Side-chain choices for a minibinder against Pandoraea nitrate reductase

How does a small helical protein grip a surface where greasy side chains lie among charged and polar ones? This site on nitrate reductase from Pandoraea poses that problem: a binder has to cover nonpolar patches without leaving buried polar groups short of partners. All the structures and binding outcomes described here are computed, and none is measured.

Target sequence: MHLYQRLPIFVFEIEACENLKYITMAIRFNLDRNGQHLSLADWQRLPYEARETLASCVPGDEDFAARLEEIARTHLGQEVARSVDPAPTAWQDANALPPGLLRQCELADLLPPDVGNWGTLTPFRRYVLAKLSRRDTLNHCFVPAMLEFGLAQTQAEL

Starting binder sequence: DKDKLYSEIFSDYILAMLRIASLYENGKITKKRYNELSEIASKSAEKKRKKHGLKSVQTLYAEIQ

Folding the sequences together gives this model.
């Protein structure tokens, strides 16, 4: 069984998260839910098994904050930093497309998705799109995520 | 302009991977064939990125972390 079939990792993340070198969207969701911050440098200092433990936490895992605190103390010799930047919250409204998502659609030459289809996404999938759409420049993962979640249409060829 | 080209290459790769995954999950291909097709898709995307002087997916992912 492939690592990515066991972990909450999207197809668009597979190449980037090879050997868990980078922080997954599920971990980012759990960090934001708990007001915790973890730098990429600190993530990469963790041993692989500690990274796999954190990456195996499902989005919304009630134990995530405590696991991260223990891992940071054991392997980094430090307490977990608090996030100082506001996390996106527009994803919480299942009935409205976030303005940042609309801006990313314009940058990518995509029509805005149907708001009904947006609302049928899980909260975690809505969070991911909001997270990928925070900047005024095109996020290279945005269209891939829109395709994976079924919000953008395309022709299938194999 | 490079950003849009990168997004198109990545999107094409994702569409290929989603189809390959669907074939495997529906029992249409073996695990061995899944691995072969996935490798072909990955190499095709990397070849296109190199042809156009684009950074690897991992390099860009690190820059936006």
């Amino acid at each position: 069984m492939h690592l990515y079939q066991r972990l909450p990792i999207f197809v668009f993340e597979i190449e980037a998260c090879e050997n868990l070198k980078y922080i997954t969207m599920a971990i980012r969701f759990n960090l934001d839910r708990n007001g915790q911050h973890l730098s990429l440098a600190d993530w990469q200092r963790l041993p692989y098994e500690a990274r796999e433990t954190l990456a195996s936490c499902v989005p919304g895992d009630e134990d995530f904050a405590a696991r991260l605190e223990e891992i940071a103390r054991t392997h980094l010799g430090q307490e977990v930093a608090r996030s100082v930047d506001p996390a996106p919250t527009a994803w919480q409204d299942a009935n409205a497309l976030p303005p940042g998502l609309l801006r990313q659609c314009e940058l990518a030459d995509l029509l805005p998705p149907d708001v009904g289809n947006w609302g049928t996404l899980t909260p975690f999938r809505r969070y991911v799109l909001a997270k990928l759409s925070r900047r005024d420049t095109l996020n290279h993962c945005f269209v891939p995520a829109m395709l994976e979640f079924g919000l953008a249409q395309t022709q299938a060829e194999l | 302009d490079k950003d849009k080209l990168y997004s198109e290459i990545f999107s094409d790769y994702i569409l290929a991977m989603l189809r390959i995954a669907s074939l495997y999950e529906n029992g249409k291909i073996t695990k061995k064939r899944y691995n072969e097709l996935s490798e072909i898709a990955s190499k095709s995307a990397e070849k296109k990125r190199k042809k156009h002087g684009l950074k690897s997916v991992q390099t860009l992912y690190a820059e936006i972390q």

Each mutant is made from, and compared with, the template, meaning the best design so far. All mutations are in the 65-residue binder.

1. What does Arg19→Lys do in the binder's first helix? It is predicted to leave the stability of the complex about the same, so the template stays. Both side chains are long and positively charged, and neither keeps a lasting contact with the target.

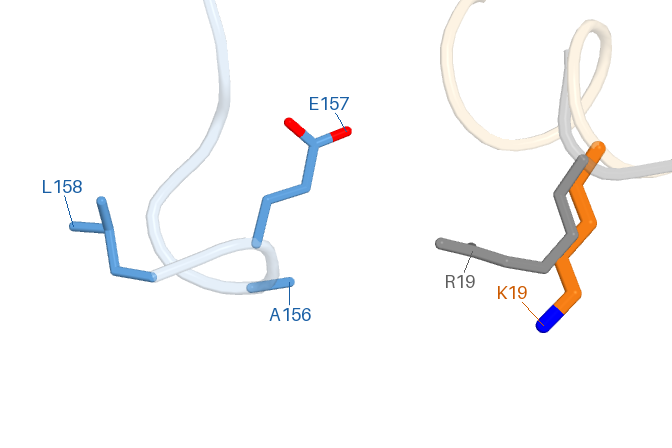
Arg19→Lys, with the old side chain in gray, the new one in orange, and target residues Ala156, Glu157 and Leu158 in blue. In every panel, a dashed line is a polar contact in that particular model; the discussion ignores those that don't recur across predictions.

2. How do Ile14→Leu in the first helix and Tyr61→Ile in the third fare together? The pair is predicted to destabilize the complex and is dropped. In the template, Ile14 rests against the target's Val11, Phe12 and Pro144, and Tyr61 against its Ala16, Tyr22 and Cys141. Reshaping either side chain could spoil the fit, but the mutant cannot be placed reliably on the target, so its contacts are unknown.

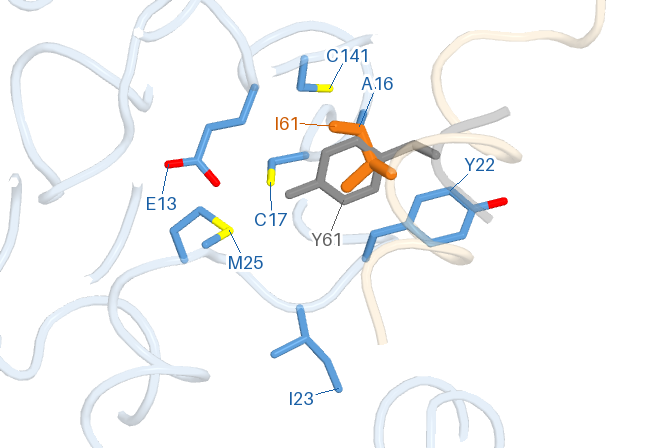
Tyr61→Ile, shown with target residues including Ala16, Tyr22 and Cys141.

3. What about exchanging aromatic rings, with Phe10→Trp and Tyr61→Phe? This mutant is predicted to destabilize the complex, and the template stands. Binder Phe10 sits against the target's Phe12, Cys141 and Pro144, where tryptophan may be too bulky, while position 61 loses its hydroxyl. The mutant's modelled placement is uncertain, and neither mutation can be blamed alone.

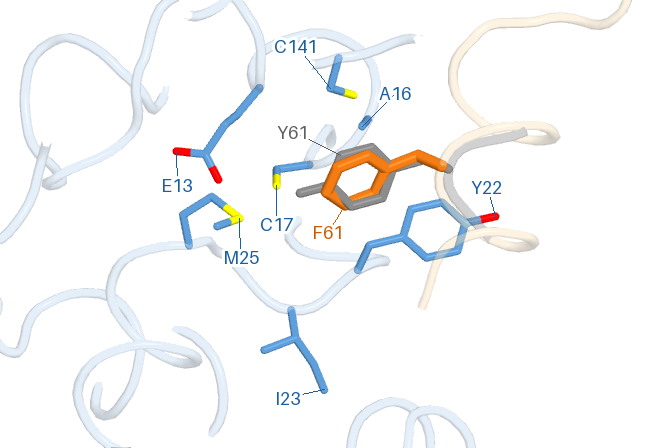
Tyr61→Phe, shown with target residues including Glu13, Ala16 and Tyr22.

4. Does Asp3→Thr, near the start of the first helix, matter? Predicted stability hardly moves, and Asp3 stays. The aspartate leans on target His140, whereas threonine touches both His140 and Leu138. Binder Ile14 also reaches target Glu148, but these added contacts bring no evident benefit.

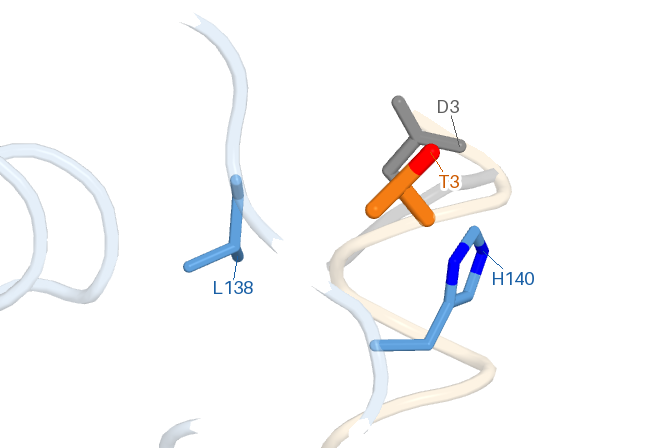
Asp3→Thr beside target Leu138 and His140.

5. What follows from Ile14→Val? It is predicted to stabilize the complex, and this mutant becomes the template. Valine is one carbon smaller but meets the same target residues, Val11, Phe12 and Pro144, so the contacts alone do not explain the gain. Perhaps a compact branched side chain settles more easily against this nonpolar patch.

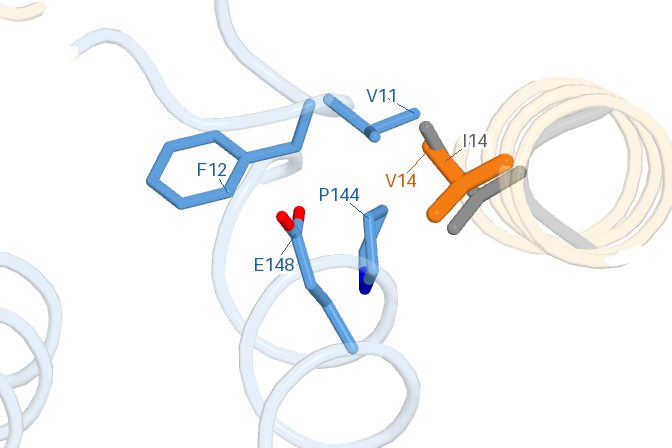
Ile14→Val among target Val11, Phe12, Pro144 and Glu148.

6. What happens when Lys4→Ile removes a charge from the first helix? The complex is predicted to be about as stable as before, and Lys4 is retained. Its salt bridge to target Asp109 gives way to glancing contact with the target's Leu107, Asp109 and Leu138. The bridge may be worth little, as is common where water competes for the charges.

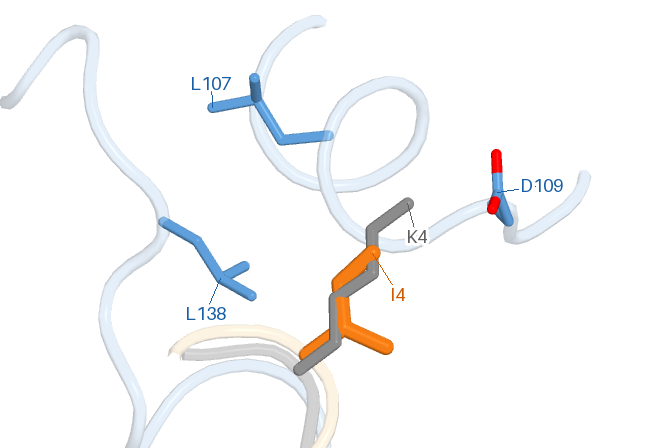
Lys4→Ile near target Leu107, Asp109 and Leu138.

7. How does the third helix respond to Gln58→Glu with Leu60→Tyr? Together they are predicted to stabilize the complex, and both enter the template. Glu58 loses glutamine's hydrogen bond to the backbone of target Glu15 and only grazes target Tyr22. Tyr60 keeps leucine's contact with target His140 and adds hydrogen bonds to that residue's backbone and to neighboring Asn139. Tyrosine looks the likelier contributor, although this mutant does not separate the two.

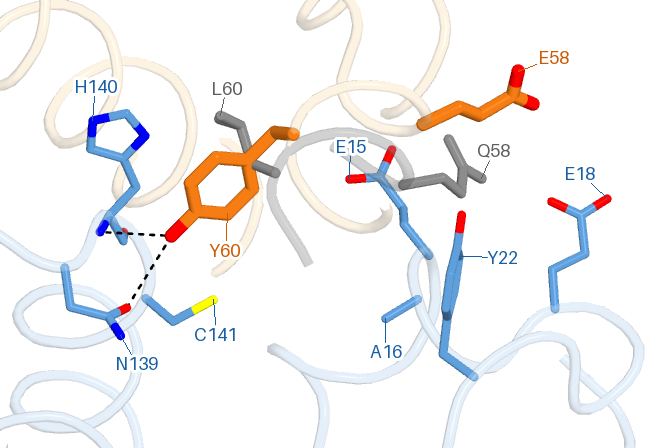
Gln58→Glu and Leu60→Tyr, with target residues including Glu15, Tyr22, Asn139 and His140.

8. Does Ile64→Val, in the binder's tail, change anything? It is predicted neither to stabilize nor to destabilize the complex appreciably, so Ile64 remains. Neither side chain engages the target consistently in this comparison, which may be why losing a carbon makes so little difference.

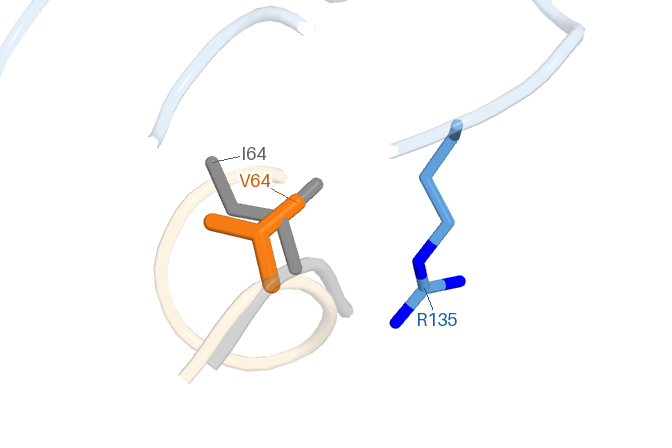
Ile64→Val, shown with target Arg135.

9. What comes of pairing Lys4→Gly with Ser38→Ala in the second helix? The prediction is a destabilized complex, and neither is kept. Glycine gives up the salt bridge to target Asp109, while position 38 has no lasting target contact in either form. Binder Tyr60 also loses its bond to the backbone of target His140, though binder Asp3 gains contact with that histidine. Since isoleucine is tolerated at position 4, glycine's tendency to loosen helices is a more plausible cause than the missing bridge, but Ala38 cannot be excluded.

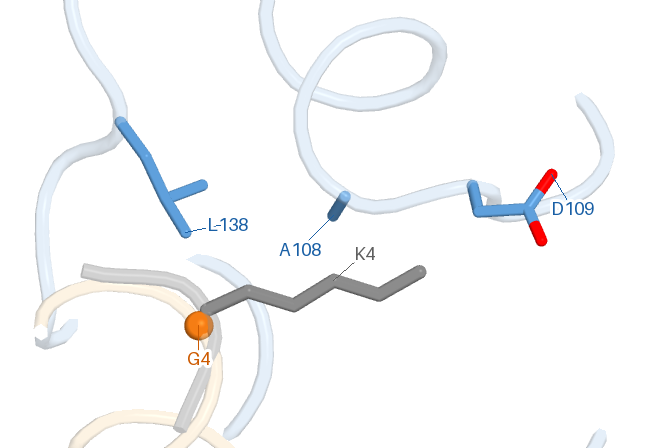
Lys4→Gly near target Ala108, Asp109 and Leu138.

10. And Lys4→Arg with Tyr60→Phe? This combination is predicted to destabilize the complex and is set aside. Arginine preserves the salt bridge to target Asp109 and adds a hydrogen bond to the backbone of target Leu107. Phenylalanine still lies against target His140 but lacks the hydroxyl that bonds to Asn139 and the His140 backbone. That loss may outweigh the gains, though the paired mutations leave the cause open.

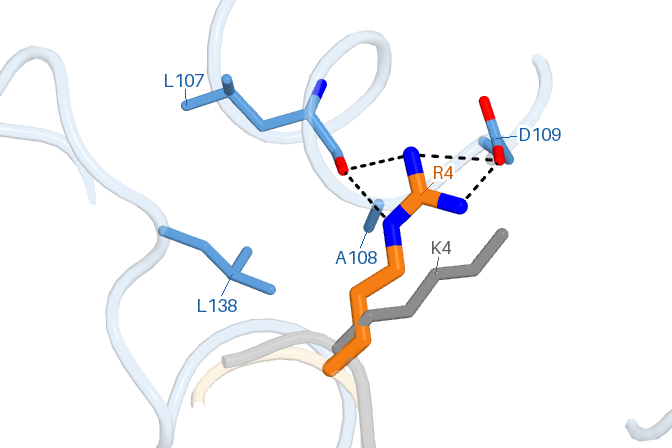
Lys4→Arg near target Leu107, Ala108, Asp109 and Leu138.

11. What is the effect of Ser7→Ile in the first helix? It is predicted to stabilize the complex greatly, giving a new template. The small, polar serine only brushes the target's Leu138, His140, Val143 and Pro144, whereas isoleucine nestles against the first three, probably filling space and shielding nonpolar surface from water. Contacts shift elsewhere too: binder Tyr61 gains a hydrogen bond to target Glu13, while binder Val14 leaves target Pro144 and binder Tyr60 loses its bond to the target's His140 backbone.

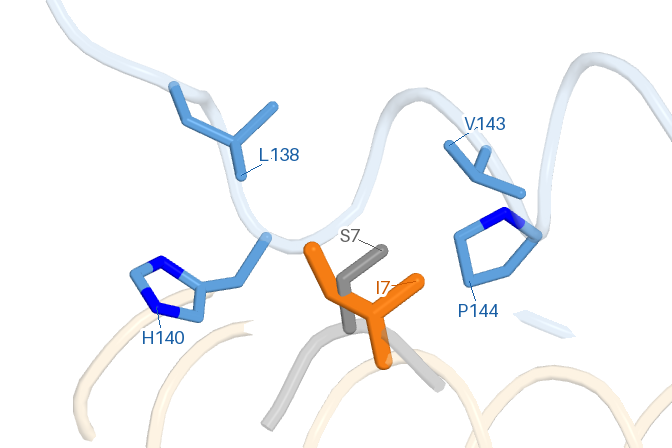
Ser7→Ile among target Leu138, His140, Val143 and Pro144.

12. How does Tyr61→Met compare? Methionine is predicted to destabilize the complex, so Tyr61 stays. In this template the tyrosine lies against the target's Glu13, Ala16, Cys17 and Tyr22, and hydrogen-bonds to Glu13 and the backbone of Ile23 and Met25. Methionine retains only the Ala16 contact. A flexible, nonpolar chain apparently cannot replace a broad ring tipped with a hydroxyl.

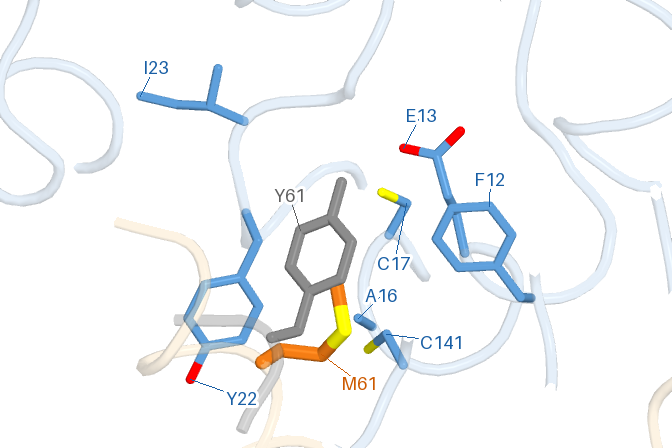
Tyr61→Met, with target residues including Glu13, Ala16, Cys17 and Tyr22.

13. What if Tyr6→Phe in the first helix accompanies Glu58→Gln? The two are predicted to stabilize the complex, and the template takes both. Either ring at position 6 rests on target His140. At position 58, glutamine trades a salt bridge with target Lys21 for a hydrogen bond to the backbone of target Glu15, while staying against Ala16 and Tyr22. That bond may help, as may the less polar ring, but their shares are unknown.

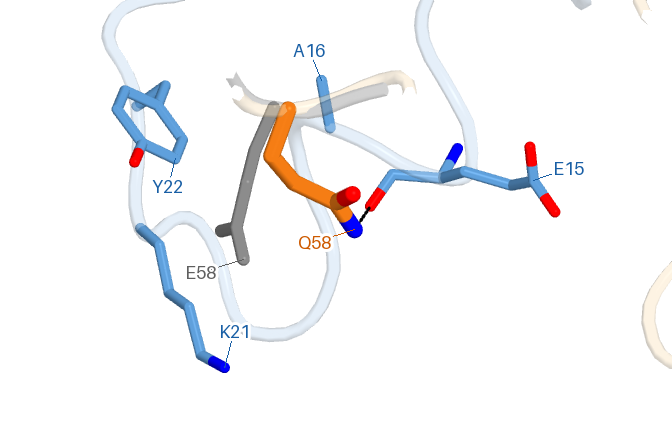
Glu58→Gln beside target Glu15, Ala16, Lys21 and Tyr22.

14. Where does Tyr60→Glu lead? It is predicted to destabilize the complex and is not carried forward. In the current template, Tyr60 simply lies against target His140. Glutamate keeps that contact and adds a hydrogen bond to the histidine, while the backbone of binder Ile64 loses its bond to target Arg28. An aromatic face may suit this spot better than a charge that is costly to draw out of water.

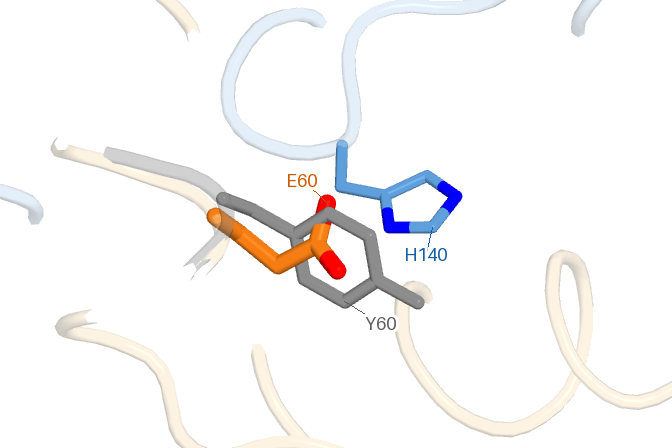
Tyr60→Glu next to target His140.

15. What about the uncharged counterpart, Tyr60→Gln? It too is predicted to destabilize the complex, leaving Tyr60 in place. Glutamine touches and hydrogen-bonds to target His140, and new bonds appear elsewhere, but binder Ile64 parts from target Arg28. Charge alone therefore seems not to explain the glutamate result, since both mutants lose the ring.

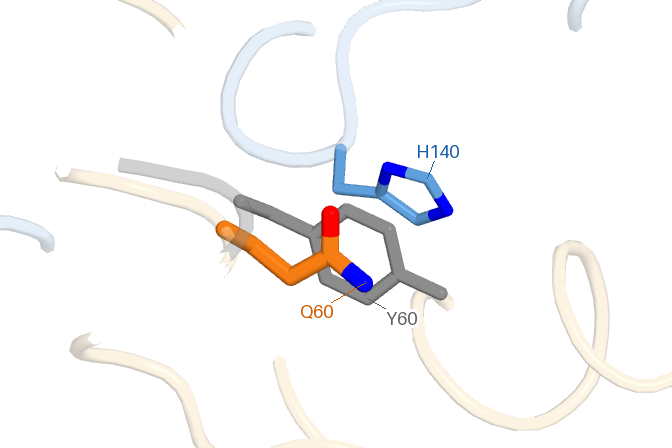
Tyr60→Gln next to target His140.

16. How does Val57→Ala in the third helix turn out? A destabilized complex is predicted, and Val57 is kept. Both side chains only skim target Glu15, so direct contacts explain little. Binder Ile64 loses its hold on target Arg28, which suggests that valine may help position the third helix and the tail beyond it.

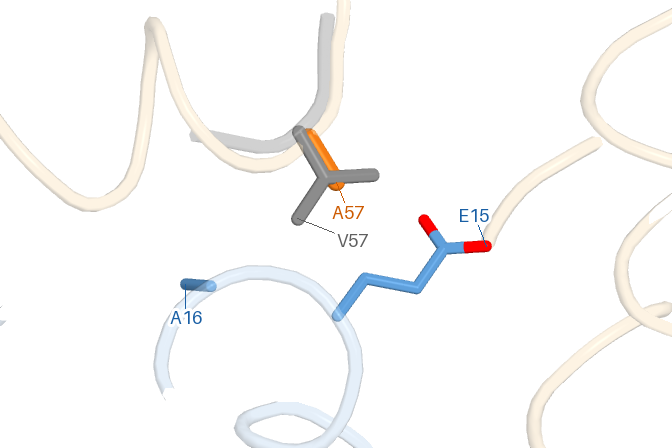
Val57→Ala near target Glu15 and Ala16.

The best design overall is mutant 13, which is predicted to form a far more stable complex than the starting binder. It carries Tyr6→Phe, Ser7→Ile, Ile14→Val and Leu60→Tyr, with position 58 back at glutamine.

Final binder sequence: DKDKLFIEIFSDYVLAMLRIASLYENGKITKKRYNELSEIASKSAEKKRKKHGLKSVQTYYAEIQ

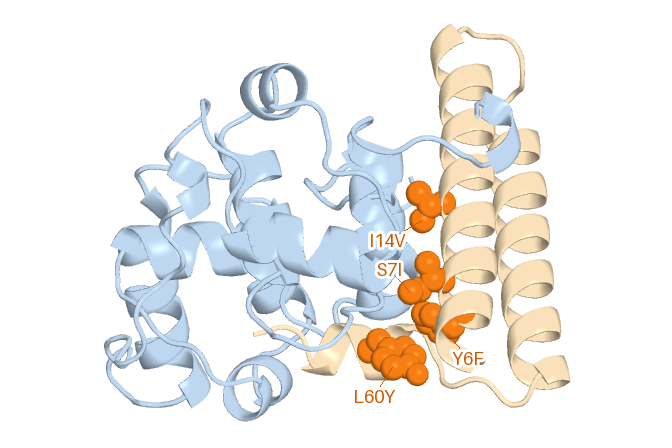
The whole final complex, with the target in pale blue, the binder in pale orange, and side chains that differ from the start as orange spheres.

What, then, does this target want from a binder? Along the first helix, the predictions favor nonpolar side chains of well-matched size. The clearest case is isoleucine at position 7, against the target's Leu138, His140 and Val143, followed by compact valine at 14, against its Val11 and Phe12. Binder Phe6 and Phe10 extend this face, although neither is tested alone. From the second helix, Ser42 and Arg49, which are never varied, supply polar partners for target Glu15.

On the third helix, the predictions favor tyrosine at 60 against target His140, tyrosine at 61 for both packing and hydrogen bonds, and valine over alanine at 57. Glutamine at 58 reaches the target's backbone, but its own contribution is unresolved. The predictions argue against replacing either tyrosine with a flexible chain, even one that adds a hydrogen bond. They also caution, less firmly because the evidence comes from paired mutations, against removing those tyrosines' hydroxyls or placing glycine at 4, tryptophan at 10 or leucine at 14.